Researcher: The target is the ribonuclease P protein component from a Chloroflexota bacterium: MMVAVMQRHLRLHRQEDFHRLRATGRVWRHPFFILSVTSNNLPHNRYGFVTSKQLGSAVTRNRIRRRLREVMSRAHPFLLSGYDLALIARVPVAGQSYQAITVAVHGLLKQAGLWETER

The starting minibinder is: EEETTYEVEVTFLSPEEAYRFAAIVFRLSPSFRVRVRVEGNTLELTTPSEVSEEDFYLFIFRAFSRLGDDDDDD

Folding the sequences together gives this model.
Amino acid sequence: MMVAVMQRHLRLHRQEDFHRLRATGRVWRHPFFILSVTSNNLPHNRYGFVTSKQLGSAVTRNRIRRRLREVMSRAHPFLLSGYDLALIARVPVAGQSYQAITVAVHGLLKQAGLWETER
Amino acid sequence: EEETTYEVEVTFLSPEEAYRFAAIVFRLSPSFRVRVRVEGNTLELTTPSEVSEEDFYLFIFRAFSRLGDDDDDD
Repeated sequence: MMVAVMQRHLRLHRQEDFHRLRATGRVWRHPFFILSVTSNNLPHNRYGFVTSKQLGSAVTRNRIRRRLREVMSRAHPFLLSGYDLALIARVPVAGQSYQAITVAVHGLLKQAGLWETER
Repeated sequence: EEETTYEVEVTFLSPEEAYRFAAIVFRLSPSFRVRVRVEGNTLELTTPSEVSEEDFYLFIFRAFSRLGDDDDDD
């Protein structure tokens, strides 16, 4: 069996797995980020930030990570607890301002229904 | 073929979470090769470029799901 054939077969299965994740987990998409939310059995949230080297230089990637940590740290007290959140940075975010990043993340959190209650 | 690699960084709020995530990556034993290096609160993941970004996202989502399911116990 050729390795390439097995790899493509696995990708087809992974496409089906992705649909299952959307059906049983929660995934939201934005041009800048993908948000994945999974419940946990803890009294607090955990946050993971995924950056690809395709985003740019180490300086650019560090800036994006730092911005994401800051946005989530500030949002944390206002979010529902008990979730593991993953934010995956997509390539178009690399040239975006801090404000654009903040708006995008806040919008994803709203779409996911994670804000405890906004005034 | 492995002439090129796809490199991704996964950053957590603490080194403990990063190490726990690395353990889950190893337990998942994906069908594609993944090299893991933990530095502080960040994992650097390297995989052959033949793995699509979508397939890699699915792997990452699955690893995060396992982190929650395992209650993050030692």

Modeller: Every structure and binding effect here is computed rather than measured, reflecting how a structure prediction model judges the interface.

Researcher: Does the replacement E17R hurt the binder's binding?

Modeller: Yes, it is predicted to. E17, in the binder's first helix, rests against target R46. Arginine would put like charges together, which may explain why the variant cannot be placed reliably.

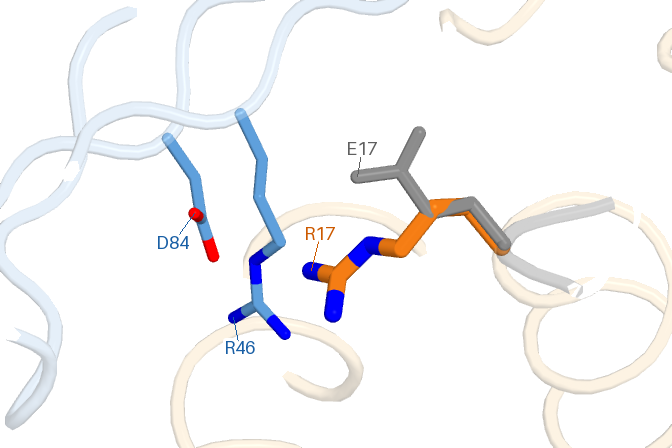
E17R overlaid on the earlier pose near target R46 and D84, with the old side chain gray, the new one orange and target residues blue. Throughout, dashed lines are the polar contacts of just the one model drawn; a bond that most other predictions lack is treated as absent in the text.

Researcher: Is Y6F/E50Q/Y57N/F64Y a stronger or weaker binder than the starting design?

Modeller: Much weaker, by prediction, with no dependable pose. In the binder's second helix, Y57 originally meets target I34 and I88, and F64 meets target G48 and A86. More polar side chains may suit these patches poorly, but no replacement is tested alone.

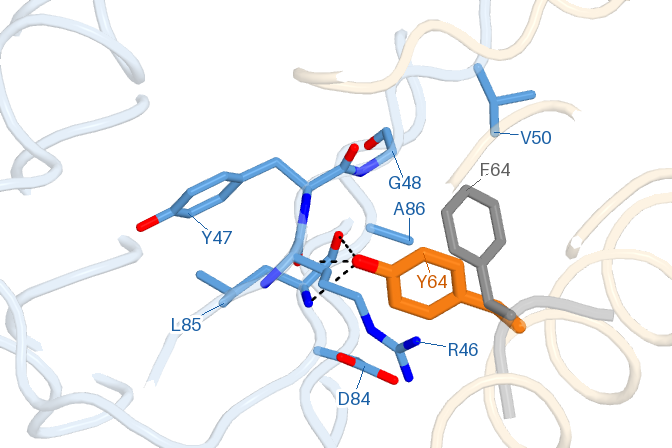
F64Y near target G48, V50 and A86.

Researcher: Does F32Y/F61D improve binding?

Modeller: No, it is modelled as roughly neutral. Binder position 61 trades largely hydrophobic packing for a salt bridge to target R26 and a hydrogen bond to target S36. The pose shifts, and loop residue Y32 gains target M6 and L10, perhaps compensating.

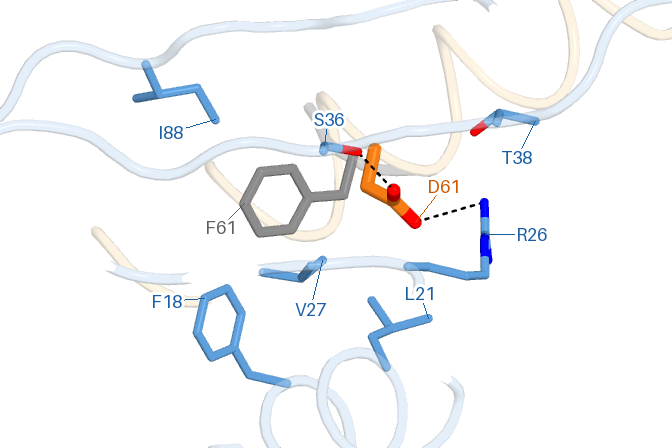
F61D among target F18, R26, S36 and I88.

Researcher: Is E7D/F64L/G68A/D72G a stronger binder?

Modeller: No, it is predicted to be weaker. E7, on the binder's first strand, holds target K53 through a backbone hydrogen bond and a salt bridge, while G68's backbone bonds to target D84. Shortening E7 and F64 could loosen their contacts, but the new pose is too uncertain to tell.

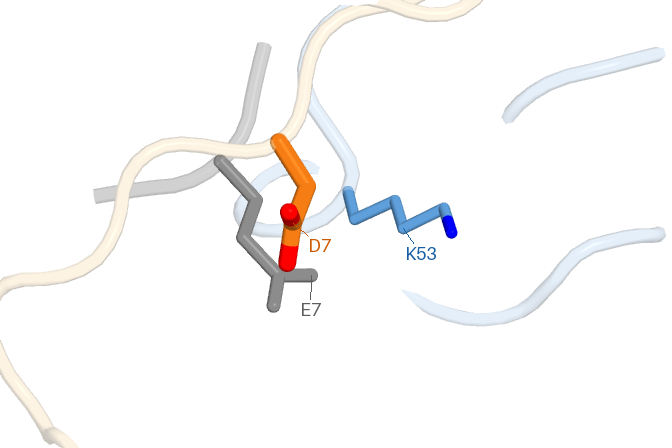
E7D beside target K53.

Researcher: Can L13M be regarded as beneficial for engaging the target?

Modeller: Yes, the prediction improves, and this becomes the current lead. Leucine in this loop only grazes target Y47 and R69, whereas methionine settles against target Y47, F49 and S73. Its longer, flexible side chain probably reaches further, outweighing some second-helix packing lost as the binder shifts.

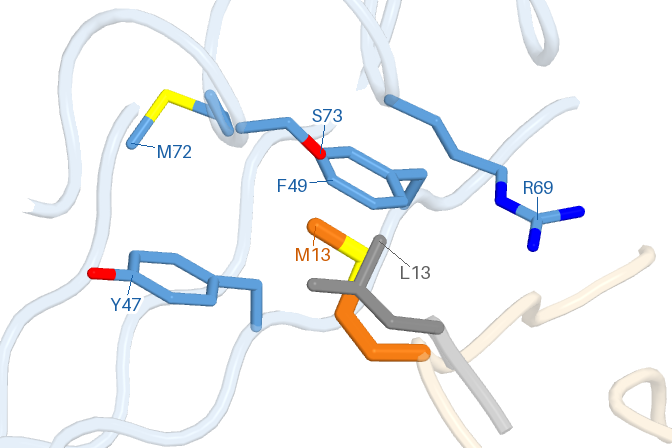
L13M among target Y47, F49 and S73.

Researcher: After E54L/L67I, how well does the current lead bind?

Modeller: Probably less well, the model suggests. Binder position 54 makes no lasting contact either way. I67 still touches target R46, but the pose moves, and the backbone hydrogen bonds from binder 67 and 68 to target R46 and D84 disappear. Beta-branched isoleucine may distort this helix end.

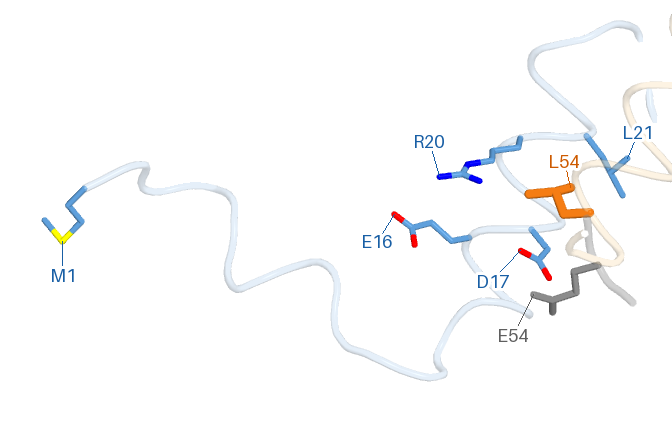
E54L near target D17, R20 and L21.

Researcher: Does L58A hurt binding?

Modeller: No, predicted binding is essentially unchanged, though the pose moves. In the current lead this second-helix leucine has no stable target partner, and neither does alanine, so trimming it plausibly costs little.

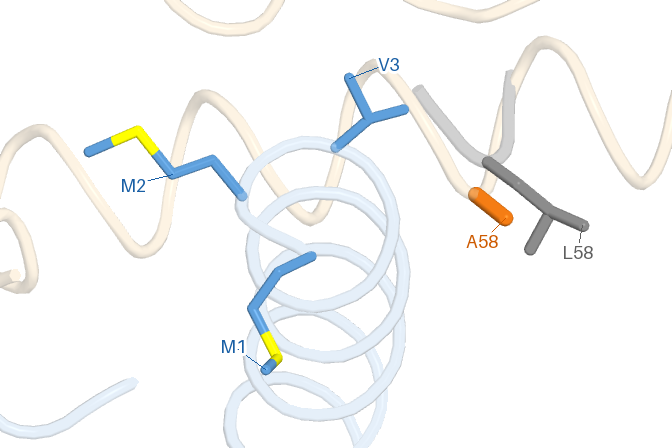
L58A with target M1, M2 and V3.

Researcher: Is E9Q/D74E stronger or weaker than the current lead?

Modeller: Weaker, as modelled. Glutamine keeps the binder strand's backbone pairing with target T51 but loses a further hydrogen bond to it and the salt bridges to target R61 and R65. Binder F64 also leaves target V50. Position 74 stays unengaged, so the lost charge is the likelier cause.

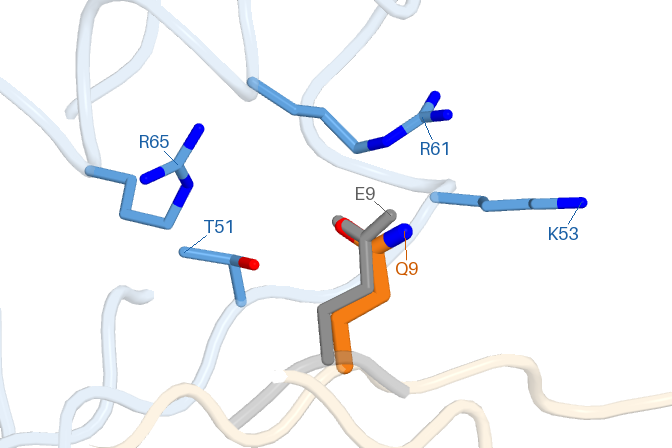
E9Q near target T51, R61 and R65.

Researcher: Does E9L/F12W/L58M/F64L improve binding?

Modeller: No, it makes predicted binding worse, and no trustworthy pose emerges. Leucine cannot form E9's salt bridges, and both binder phenylalanines lying against target G48 change size. Any of these could contribute.

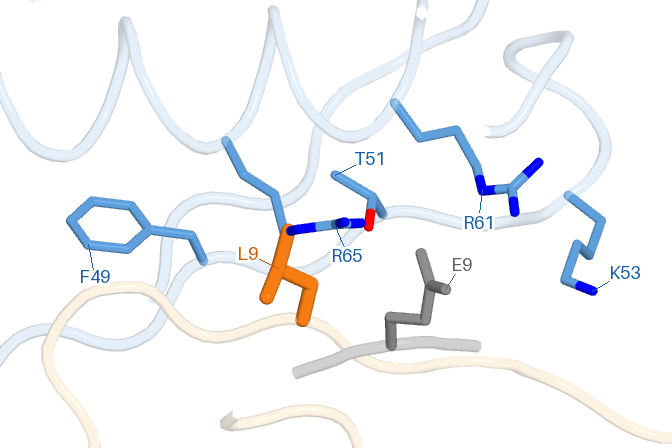
E9L overlaid on the earlier pose near target T51, R61 and R65.

Researcher: Is E9D/F32T/E54L/L67F a stronger binder?

Modeller: Yes, it is predicted to be far stronger, and all four replacements enter the current lead. D9 retains the backbone bond to target T51 and the salt bridge to target R65. F67 keeps its hold on target R46 and adds packing against target D84. L54 brushes target R14, and T32 has no stable partner. The broader ring at 67 may help, but its contribution is not isolated.

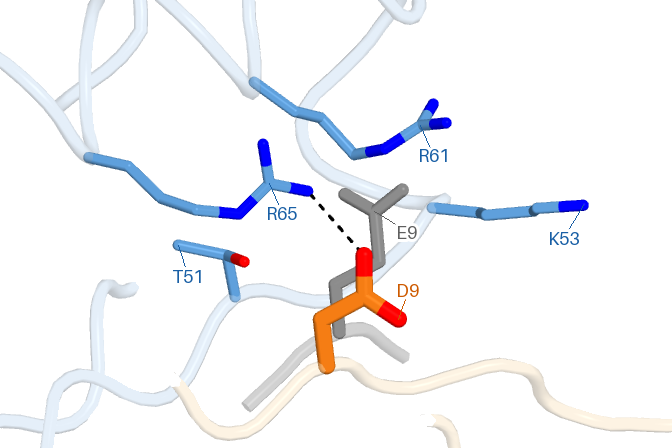
E9D near target T51, R61 and R65.

Researcher: Can F61L/D72G be regarded as beneficial?

Modeller: Yes, it is computed to help, and both are carried forward. L61 touches the target more lightly than phenylalanine, and position 72 remains free. The binder shifts, giving up contacts with target R14 and F18, while L54 gains target D17 and L21 and I60 gains target V50. The smaller side chain may let the helix reseat.

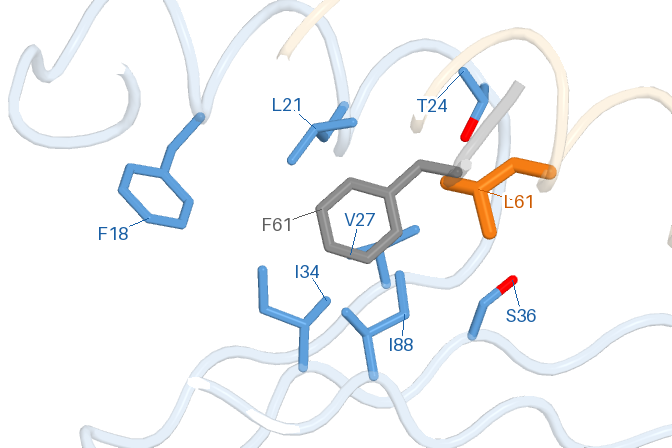
F61L among target F18, L21, S36 and I88.

Researcher: After I60V/F67K, how well does it bind?

Modeller: Probably far less well, and the model finds no convincing placement. Valine shortens the side chain reaching target V50, and lysine replaces a ring with a positive charge beside target R46. Either could be responsible.

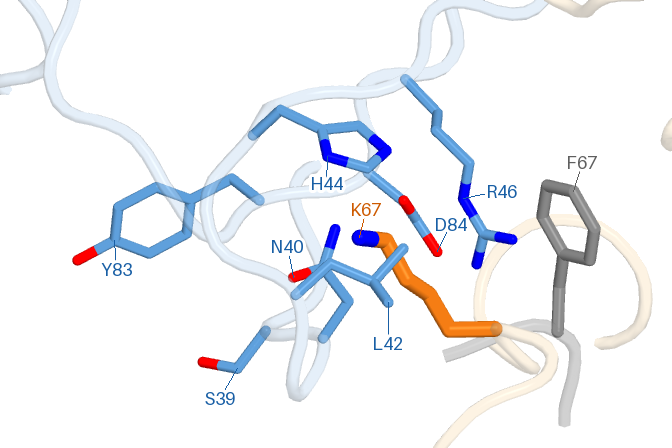
F67K overlaid on the earlier pose near target R46 and D84.

Researcher: Does T11E hurt binding?

Modeller: Yes, severely in the prediction. Glutamate gains a salt bridge to target R69 but loses threonine's backbone bond to target F49 and packing against target R65. Binder T5 also takes over from E7 at target K53, suggesting that the strand pairing slips.

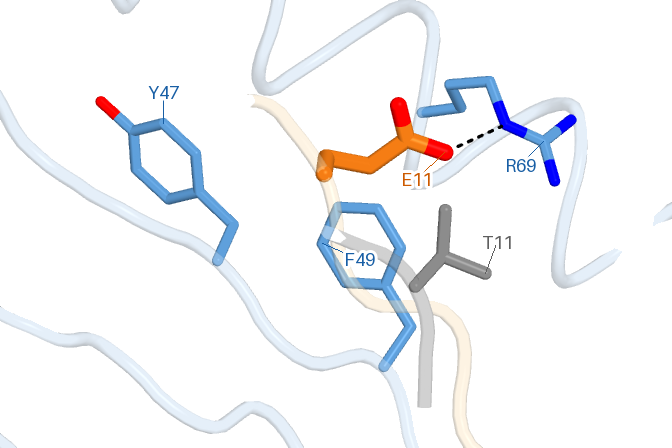
T11E near target Y47, F49 and R69, with the old binder overlaid on the new pose.

Researcher: Is L58E/G68A stronger or weaker than the current lead?

Modeller: Neither, it is predicted to be on par and is not kept. L58 now lies against target R20 and L21, which glutamate only skims. A68 exchanges a backbone hydrogen bond to target D84 for packing against target T38 and D84. Gains and losses seem to cancel.

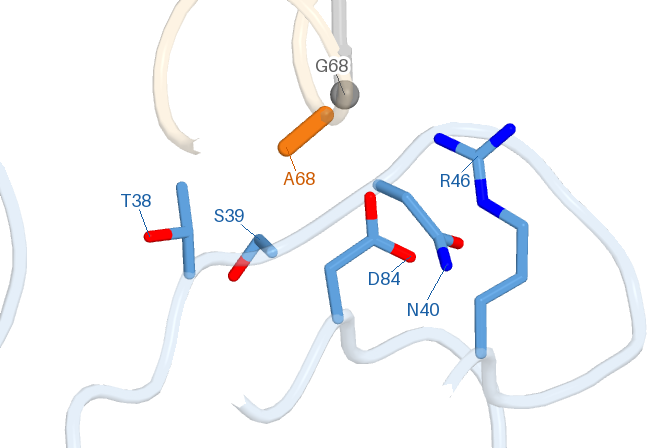
G68A near target T38 and D84.

Researcher: Does T4E/T5D/F12L/N41Y improve binding?

Modeller: No, predicted binding is much worse. Binder positions 4 and 5 remain unengaged. L12 loses phenylalanine's close fit against target G48, while Y41 leans on target R69. Despite gains elsewhere, binder V10, M13 and F67 lose target V50, M72 and D84, respectively. The changes at 12 and 41 may unsettle this packing.

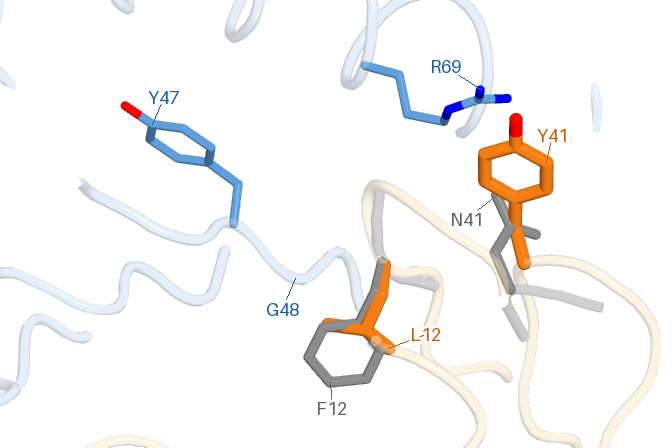
F12L/N41Y near target Y47, G48 and R69.

Researcher: Is the Y57F variant a stronger binder?

Modeller: No, it is modelled as far weaker, in a different pose. The ring keeps target I88 but swaps target L12 for I34. Tyrosine's hydroxyl may favor the earlier orientation, though the contacts do not explain so large a loss.

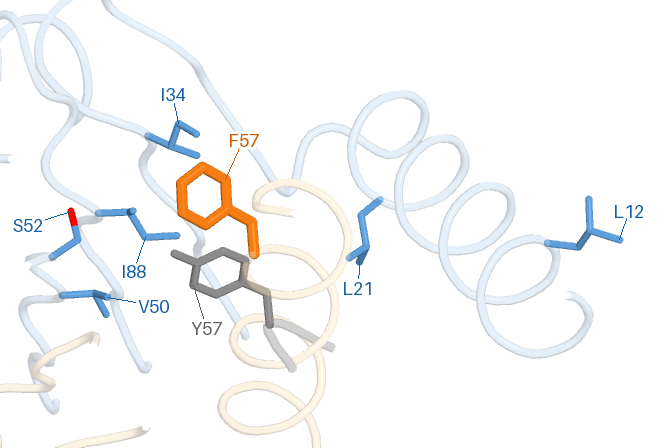
Y57F among target L12, I34 and I88.

Researcher: Can S49L be regarded as beneficial?

Modeller: No, it is expected to be inconsequential and is not kept. Neither side chain at this binder loop position engages the target, although binder L61 gains packing against target I88.

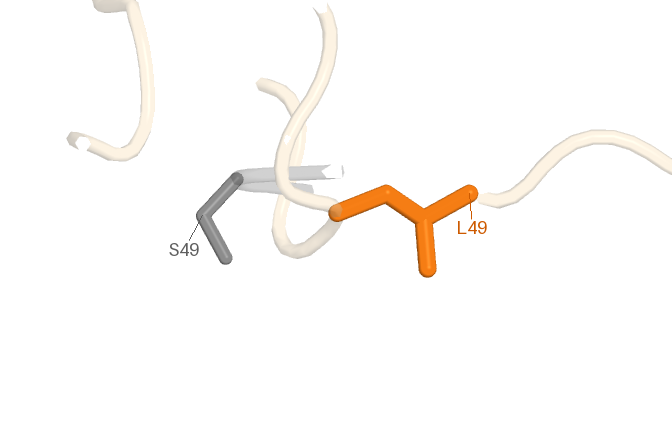
S49L, with no target residue close enough to draw.

Researcher: Which design is best overall?

Modeller: The lead from round eleven, carrying E9D/L13M/F32T/E54L/F61L/L67F/D72G. It has a confidently modelled interface and is predicted to bind far better than the start. Its sequence is: EEETTYEVDVTFMSPEEAYRFAAIVFRLSPSTRVRVRVEGNTLELTTPSEVSELDFYLFILRAFSRFGDDDGDD

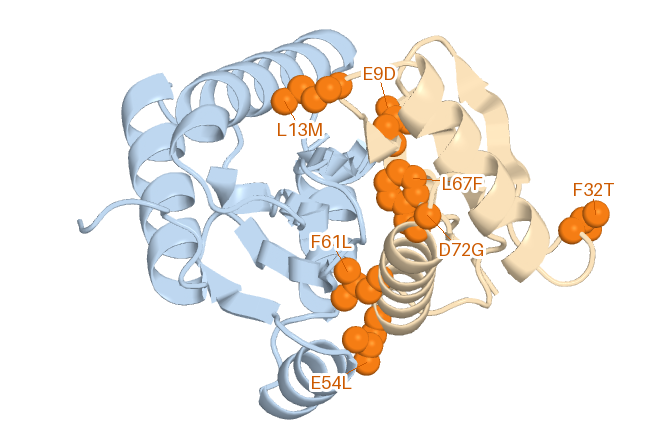
The final complex, with the target pale blue, the binder pale orange and side chains that differ from the start as orange spheres.

Researcher: What does this target want from a binder?

Modeller: The predictions favor a strand whose positions 7, 9 and 11 pair with the backbone of target K53, T51 and F49. Acids at 7 and 9 complement target K53 and R65, with threonine preferred over glutamate at 11. Just beyond, binder F12 covers target G48, and methionine at 13 reaches target Y47 and F49.

Along the second helix they favor tyrosine at 57, aliphatic side chains at 54 and 60, and phenylalanines at 64 and 67, with backbone bonds from the helix end to target R46 and D84. Apart from Y57, these helix preferences rest on combined replacements. Binder positions 49, 58 and 61 appear more tolerant.

The predictions argue against positive charge at binder 17 or 67 beside target R46, neutralizing position 9, removing Y57's hydroxyl, and gaining a salt bridge at the expense of strand pairing.